User: The target is immunity protein 50 of a polymorphic toxin system, from Gammaproteobacteria: MKFDNRYIIEIGSLIIQSDDLTTEDWDSVSIIFDVGEGHVANSGFIYLGNDVEPCIAEIDDEPVAIDNKVIEFREHIESVSGHKFKQLLVQIERGSGKIKIDFEFDNHERWKITPSNINEIKGYLKPNFD

The starting design is a 78-residue minibinder: MSIEEFIDFNEPVIFLFYFKDENGEWVLAKYIYIPFKSNNEEEKEELLKIVKYFYDKYLKEFGKVIIKGGDKELVVEI

Here is the predicted structure of the unmutated complex.
């Protein structure tokens, strides 16, 4: 599937500007967007060495800017593929500046983070850019 | 508790869900944005259903929520 890569660059740039990622040290990050009719949820993890902490992607002065860009991207993906993703996984490595994305179109539970699974899924979602 | 009495449904709604970590500290772990806002009573009822759905779905699992709508804020801990 071919799509406009400027969406990924912009989403990645906005995530890097979020409060959690500007106030804390990090090696890599995984942010999951759950997108449905009438809502966007975001959740994720910051990875630093062996340490993992939950995080959300929110910019202090523009708390919904990232979510709105994800909605725009979802519309773009629908326009070129005919399908709306239910989840978007965005992974960023700080040192290299690499960004990786994955779409989930069918299973809205694939990357869902909950208190009951958080200790397992945090390892599962750890970015691997090698 | 009546959440419609505390929330301004003329504005988008944001949920902040916290869970208590192993050290007993509340950690923000899920953020939900509902860009839909109501312009009449029918839309207000629809928005309230969406708000209650996420409230009921996640509050017991996480343990704490802050719900924001316009100038209003509701904090619930269990």
């Amino acid at each position: 599937m071919k799509f406009d890569n400027r969406y990924i660059i912009e989403i990645g740039s906005l995530i890097i500007q979020s409060d959690d990622l500007t106030t804390e040290d990090w090696d890599s990050v995984s942010i999951i967007f759950d997108v449905g009719e009438g809502h966007v949820a975001n959740s994720g993890f910051i990875y630093l060495g062996n340490d993992v902490e939950p995080c959300i992607a929110e910019i202090d002065d523009e708390p919904v800017a990232i979510d709105n860009k994800v909605i725009e991207f979802r519309e773009h993906i629908e326009s070129v593929s005919g399908h709306k993703f239910k989840q978007l996984l965005v992974q960023i490595e700080r040192g290299s500046g690499k960004i990786k994305i994955d779409f989930e179109f069918d299973n809205h539970e694939r990357w869902k983070i909950t208190p009951s699974n958080i200790n397992e899924i945090k390892g599962y979602l750890k970015p691997n850019f090698d | 508790m009546s959440i419609e009495e505390f929330i301004d449904f003329n504005e988008p709604v944001i949920f902040l869900f916290y869970f208590k970590d192993e050290n007993g500290e509340w950690v923000l772990a899920k953020y939900i944005y509902i860009p839909f806002k109501s312009n009449n009573e029918e839309e207000k009822e629809e928005l309230l259903k969406i708000v209650k759905y996420f409230y009921d779905k996640y509050l017991k699992e996480f343990g704490k929520v802050i719900i924001k709508g316009g100038d209003k804020e509701l904090v619930v801990e269990i």

Where do they meet?

Model: The binder's second strand pairs with a target strand, through backbone hydrogen bonds from binder Tyr31 and Tyr33 to target Asn42 and Val40. Binder Phe19, Glu61 and Phe62 gather around target Pro115. Every structure and outcome here reflects a computed picture of the interface, with no laboratory measurement behind it.

User: Where does a binder with histidine in place of Lys30, arginine in place of Lys57 and phenylalanine in place of Glu61 land relative to the start?

Model: Far below it, as predicted. Originally, Lys30 on the second strand hydrogen-bonds to target Ile113's backbone, while on the helix Lys57 sits near target Lys112 and Glu61 meets target Thr114, Pro115 and Ser116. The mutant has no reliable pose, and no single mutation can be blamed.

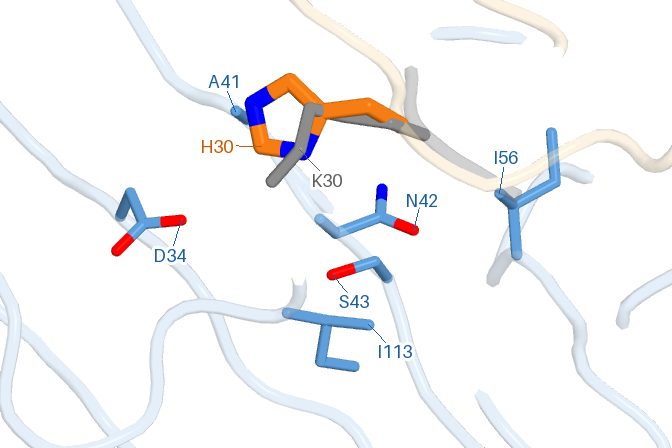
Histidine (orange) in place of Lys30 (gray), with target residues including Asp34 and Ile113 in blue. Throughout, dashed lines are the polar contacts of just the one model drawn; the text goes by what most predictions agree on, which may be fewer bonds.

User: Is isoleucine in place of Phe62 an upgrade or a downgrade for binding?

Model: A large predicted downgrade. The phenylalanine reaches from the helix to target Pro115, and with isoleucine the docking becomes uncertain. Aromatic rings stack well on proline, and a shorter, branched side chain may fail to cover it.

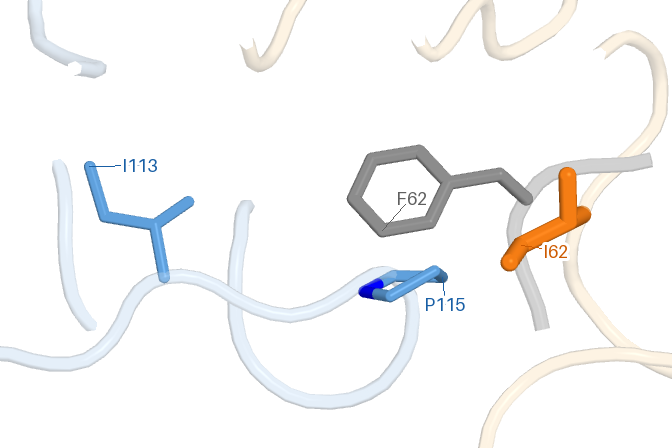
Isoleucine in place of Phe62, with target Ile113 and Pro115.

User: With methionine in place of Phe62, does the binder hold on as well as before?

Model: Yes, it is expected to hold about as well. Methionine keeps the contact with target Pro115, suggesting that a long, flexible hydrophobic chain can stand in for the ring. The start remains the working design.

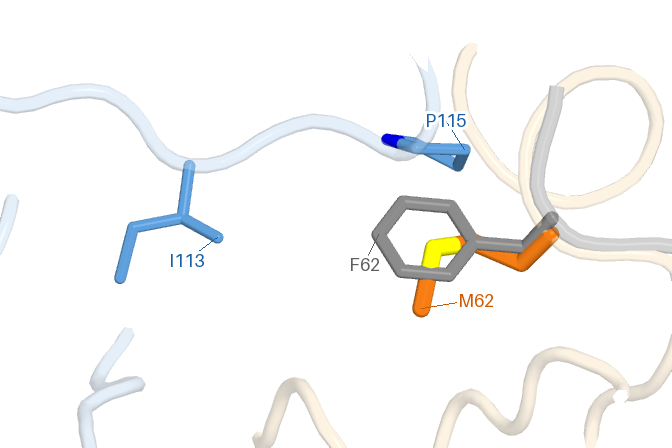
Methionine in place of Phe62, with target Ile113 and Pro115.

User: Where do alanine in place of Val27, lysine in place of Glu61 and tyrosine in place of Phe62 leave the binder?

Model: Far below the working design in the predictions. Val27, on the second strand, normally touches target Pro54, and the other two touch target Pro115. Both proline contacts are altered at once, and no dependable pose emerges.

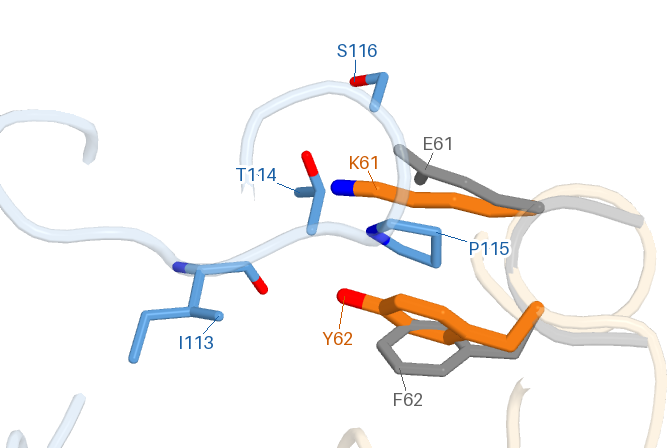
Lysine in place of Glu61 and tyrosine in place of Phe62, overlaid on the earlier pose by target Ile113 to Ser116.

User: Is arginine in place of Glu61, alone, a step up or down?

Model: A long step down in predicted binding. Glutamate rests against target Thr114 and Pro115 and hydrogen-bonds to target Ser116, whereas the mutant cannot be placed with confidence. A positive charge may be unwelcome near target Lys112.

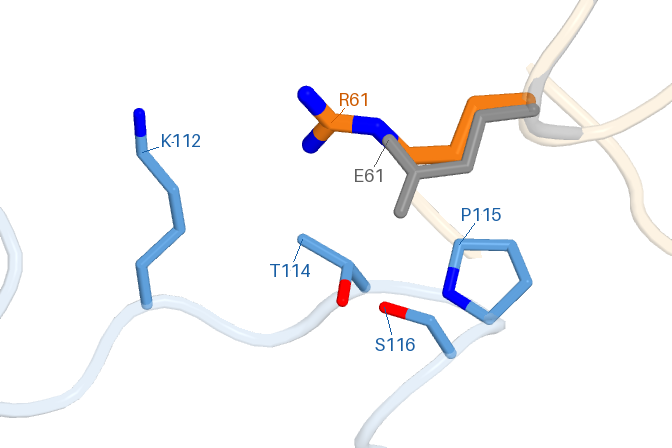
Arginine in place of Glu61, overlaid on the earlier pose by target Lys112, Pro115 and Ser116.

User: Does the grip hold with lysine in place of Glu61?

Model: No, the modelled grip weakens, though less than with arginine. Again glutamate's contacts give way to an uncertain pose. Both results fit a preference for an acidic hydrogen-bond acceptor beside target Ser116.

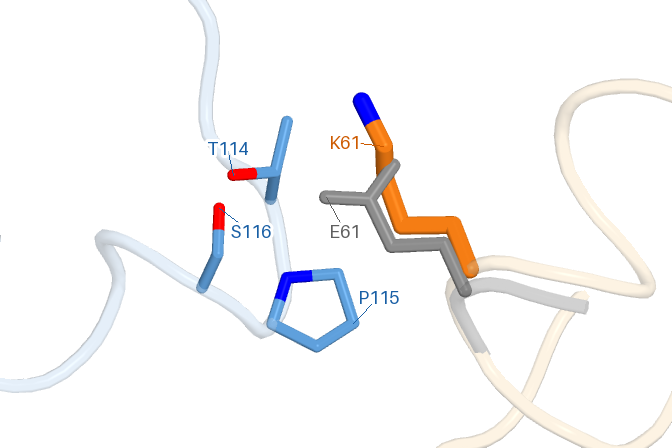
Lysine in place of Glu61, overlaid on the earlier pose by target Thr114 to Ser116.

User: Where does the mutant with arginine in place of Tyr31 land?

Model: Far above the working design, by prediction. Like tyrosine, arginine on the second strand bonds to the backbone of target Asn42 and Pro63 and lies against target Ile56 and Glu58. It adds salt bridges to target Glu58 and Asp67. Matching that acidic pair probably outweighs the hydrogen bonds lost by binder Lys30 and Tyr33. This becomes the working design.

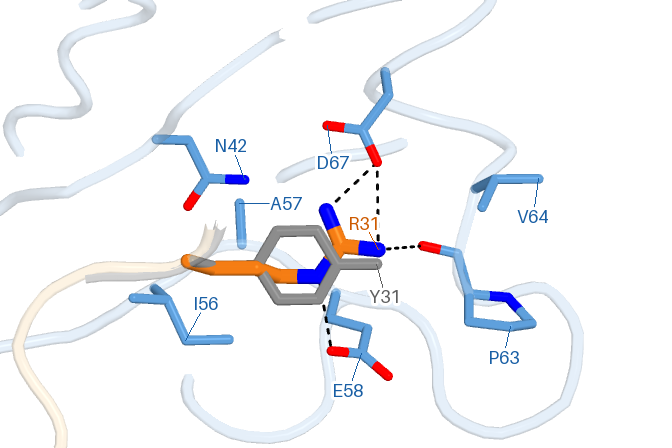
Arginine in place of Tyr31, with target Asn42, Ile56, Glu58 and Asp67.

User: Are serine in place of Leu16, threonine in place of Ile34 and valine in place of Phe54 together an upgrade or a downgrade?

Model: A computed downgrade. On the first strand, position 16 loses a faint contact with target Glu58. Strand position 34 still grazes target Gly38 and His39, and helix position 54 still meets that histidine. The contacts explain little, though shrinking three hydrophobic side chains may loosen the binder's own packing.

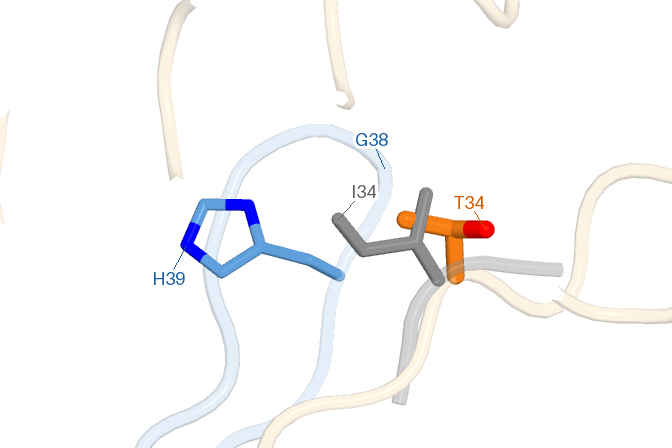
Threonine in place of Ile34, with target Gly38 and His39.

User: With aspartate in place of Arg31 and methionine in place of Phe54, does it hold on as well?

Model: No, it is predicted to hold far less well. Arginine's salt bridges and phenylalanine's contact with target His39 give way to an unreliable pose. Repulsion from target Glu58 and Asp67 is plausible, although the aspartate is not tested alone.

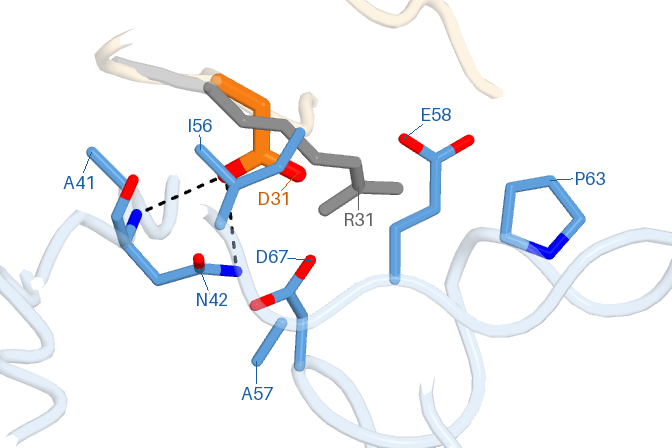
Aspartate in place of Arg31, with target Asn42, Glu58 and Asp67.

User: Where do leucine in place of Lys30 and phenylalanine in place of Ile34 put it?

Model: Above the working design in predicted binding. Leucine, like the lysine, only brushes the target around Asn42 and Ile56. Phenylalanine turns a glancing contact with target His39 into real packing, and binder Ile32 joins it there. Better cover for that histidine may explain the gain, but the mutations come together, and both are carried forward.

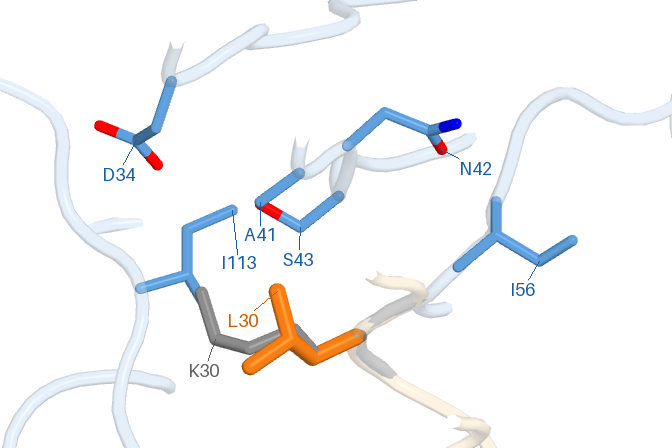
Leucine in place of Lys30, with target Ala41, Asn42, Ser43 and Ile56.

User: Is a mutant with valine in place of Ile14, tyrosine in place of Phe19 and phenylalanine in place of Ile32 an upgrade or a downgrade?

Model: Neither; it is a predicted sideways move, and is not kept. Among these strand positions, 14 loses only marginal contacts, 19 still covers target Pro115 and Ile118, and 32 still meets target His39 and Ala41.

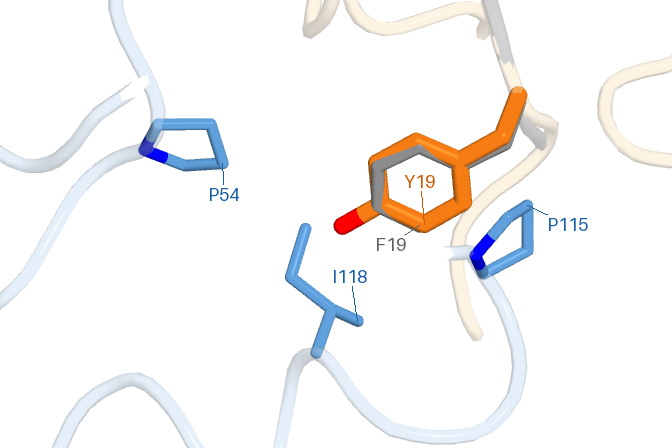
Tyrosine in place of Phe19, with target Pro54, Pro115 and Ile118.

User: Does it hold as well with valine in place of Phe19, glutamate in place of Arg31 and valine in place of Ile32?

Model: No, the computed hold is weaker. Glutamate keeps the backbone pairing with target Asn42 but faces target Glu58 and Asp67 with their own charge. Binder Val19 no longer reaches target Ile118, nor binder Val32 target Ala41. Repulsion and thinner packing may both contribute.

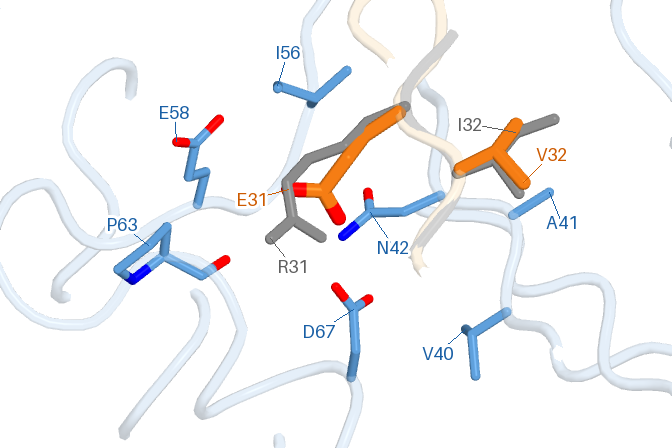
Glutamate in place of Arg31 and valine in place of Ile32, with target Ala41, Glu58 and Asp67.

User: Where does it land with leucine in place of Tyr33, histidine in place of Pro35 and histidine in place of Phe54?

Model: Above the working design, as modelled. Leucine gives up a hydrogen bond to target Asn68 but keeps the contacts with target Val40, Val64 and Asp67. In the binder's loop, where proline only skims the surface, His35 bonds to the backbone of target Gly38 and His39 and reaches target Ile71. Binder His54 eases away from target His39. Unlike proline, histidine has a backbone NH to donate, which may extend the strand pairing. All three mutations are kept.

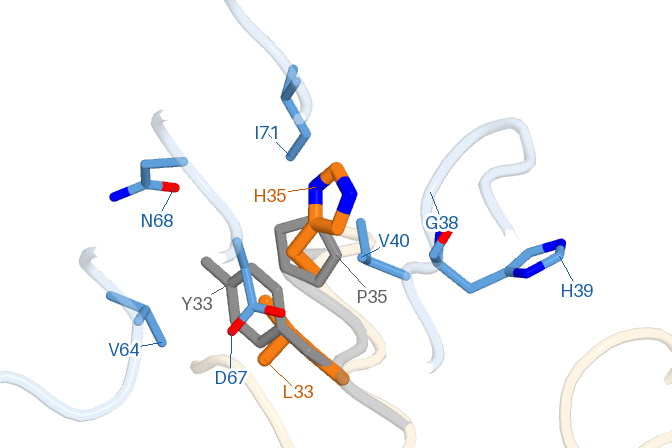
Leucine in place of Tyr33 and histidine in place of Pro35, with target Gly38, His39, Val64 and Ile71.

User: Do alanine in place of Ile14, valine in place of Phe34 and histidine in place of Phe62 make an upgrade or a downgrade?

Model: A large downgrade in expected binding. The binder docks differently: position 34 leaves target His39, position 62 barely reaches target Pro115, and position 14 loses its light contacts. Removing two phenylalanines may deprive it of anchors.

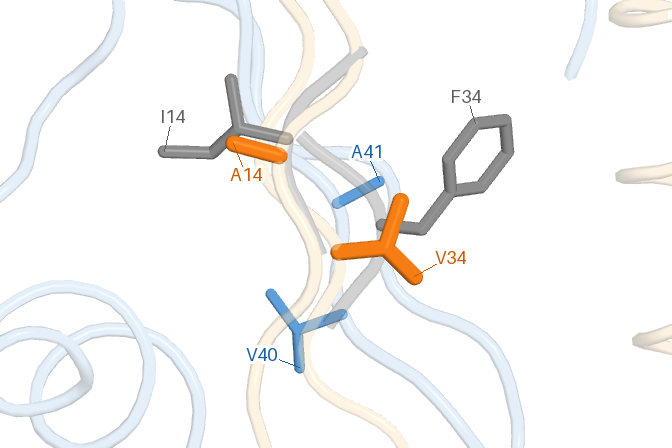
Valine in place of Phe34 and alanine in place of Ile14, with target Val40 and Ala41 and the old binder overlaid on the new pose.

User: With tyrosine back in place of Arg31, does it hold on as well?

Model: No, it is predicted to hold less well. The pose shifts, and tyrosine settles against target Pro54, Cys55 and Ile56, without the salt bridges or the pairing with target Asn42. Arginine's charge therefore seems to help keep the strand aligned.

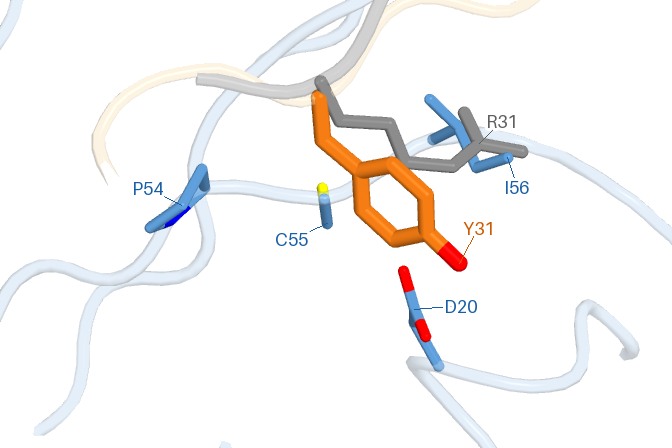
Tyrosine in place of Arg31, with target Pro54 to Ile56 and the old binder overlaid on the new pose.

User: Where do alanine in place of Leu33 and proline in place of His35 leave it?

Model: On par in the predictions, so the working design stays. Alanine still pairs with target Val40 but loses target Val64. Proline drops histidine's bonds and picks up that valine, as does binder Pro12. The new packing may compensate, so the loop's hydrogen bonds appear dispensable.

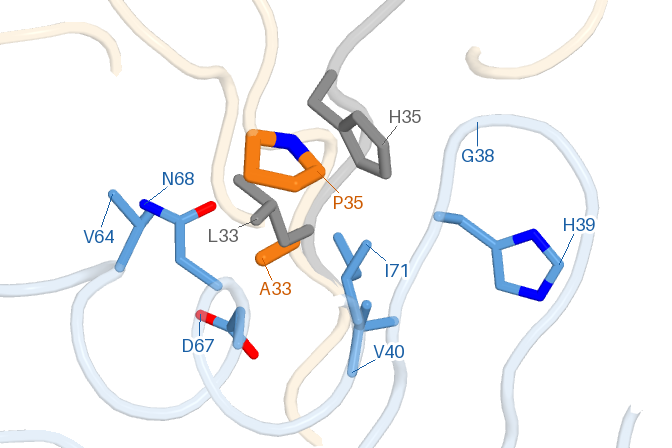
Alanine in place of Leu33 and proline in place of His35, with target Gly38, Val40, Val64 and Asp67.

User: Are glutamine in place of Leu28, valine in place of Leu33 and tyrosine in place of Phe34 a step up or down?

Model: A step down in modelled binding. All three strand positions keep their target partners, including Ile56, Val64 and His39 respectively. Binder His35, however, loses packing against target Gly38 and His39 and a bond to the latter's backbone, so the cost may be indirect.

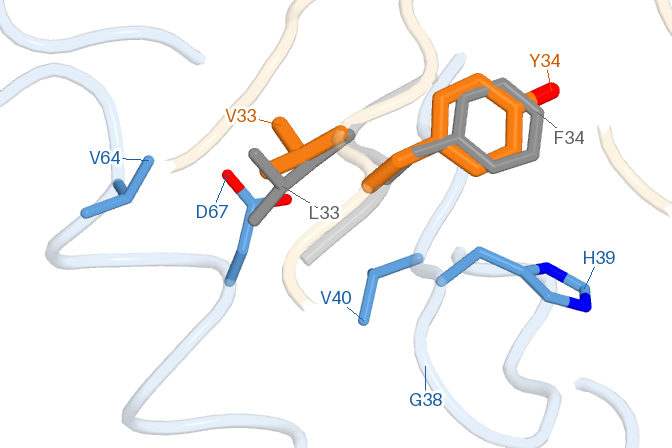
Valine in place of Leu33 and tyrosine in place of Phe34, with target His39, Val40 and Val64.

User: Does the binder hold as well with aspartate in place of Phe36?

Model: No, a weaker hold is expected. The loop phenylalanine lies against target Glu37 and Gly38, while aspartate makes no lasting contact. It offers less surface, and the glutamate may repel it.

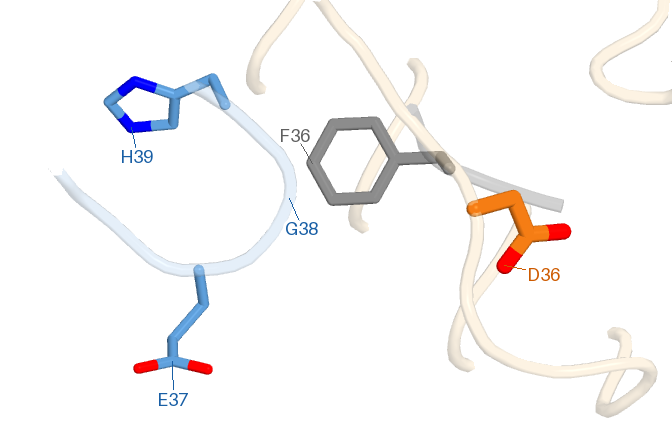
Aspartate in place of Phe36, with target Glu37, Gly38 and His39.

User: Which design comes out best overall?

Model: The one with leucine in place of Lys30, arginine in place of Tyr31, leucine in place of Tyr33, phenylalanine in place of Ile34, and histidine in place of both Pro35 and Phe54. It is predicted to bind far better than the start, with a confidently modelled interface: MSIEEFIDFNEPVIFLFYFKDENGEWVLALRILFHFKSNNEEEKEELLKIVKYHYDKYLKEFGKVIIKGGDKELVVEI

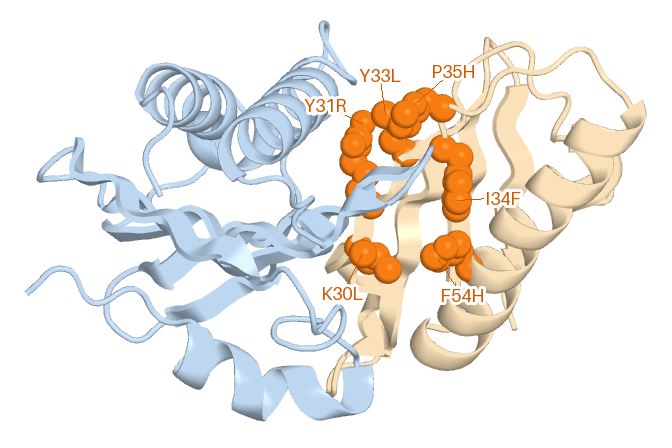
The final complex, with the target pale blue, the binder pale orange and the side chains that differ from the start as orange spheres.

User: What does this target want from a binder?

Model: The predictions favor a strand that pairs with target Val40 and Asn42 and carries arginine at binder position 31, bridging target Glu58 and Asp67. That is the clearest single gain. Around target Pro115, they favor an aromatic ring at binder position 19, glutamate at 61, and phenylalanine or methionine at 62. Along target Glu37 to His39, they favor phenylalanine at binder position 36 and probably at 34, although the latter is only ever changed in combination. Binder positions 33 and 35 allow more variety.

They disfavor acidic residues at binder positions 31 and 36, a positive charge at 61 and isoleucine at 62. Mutants that trade the rings at 19 or 34 for valine also fare worse, though always alongside other mutations.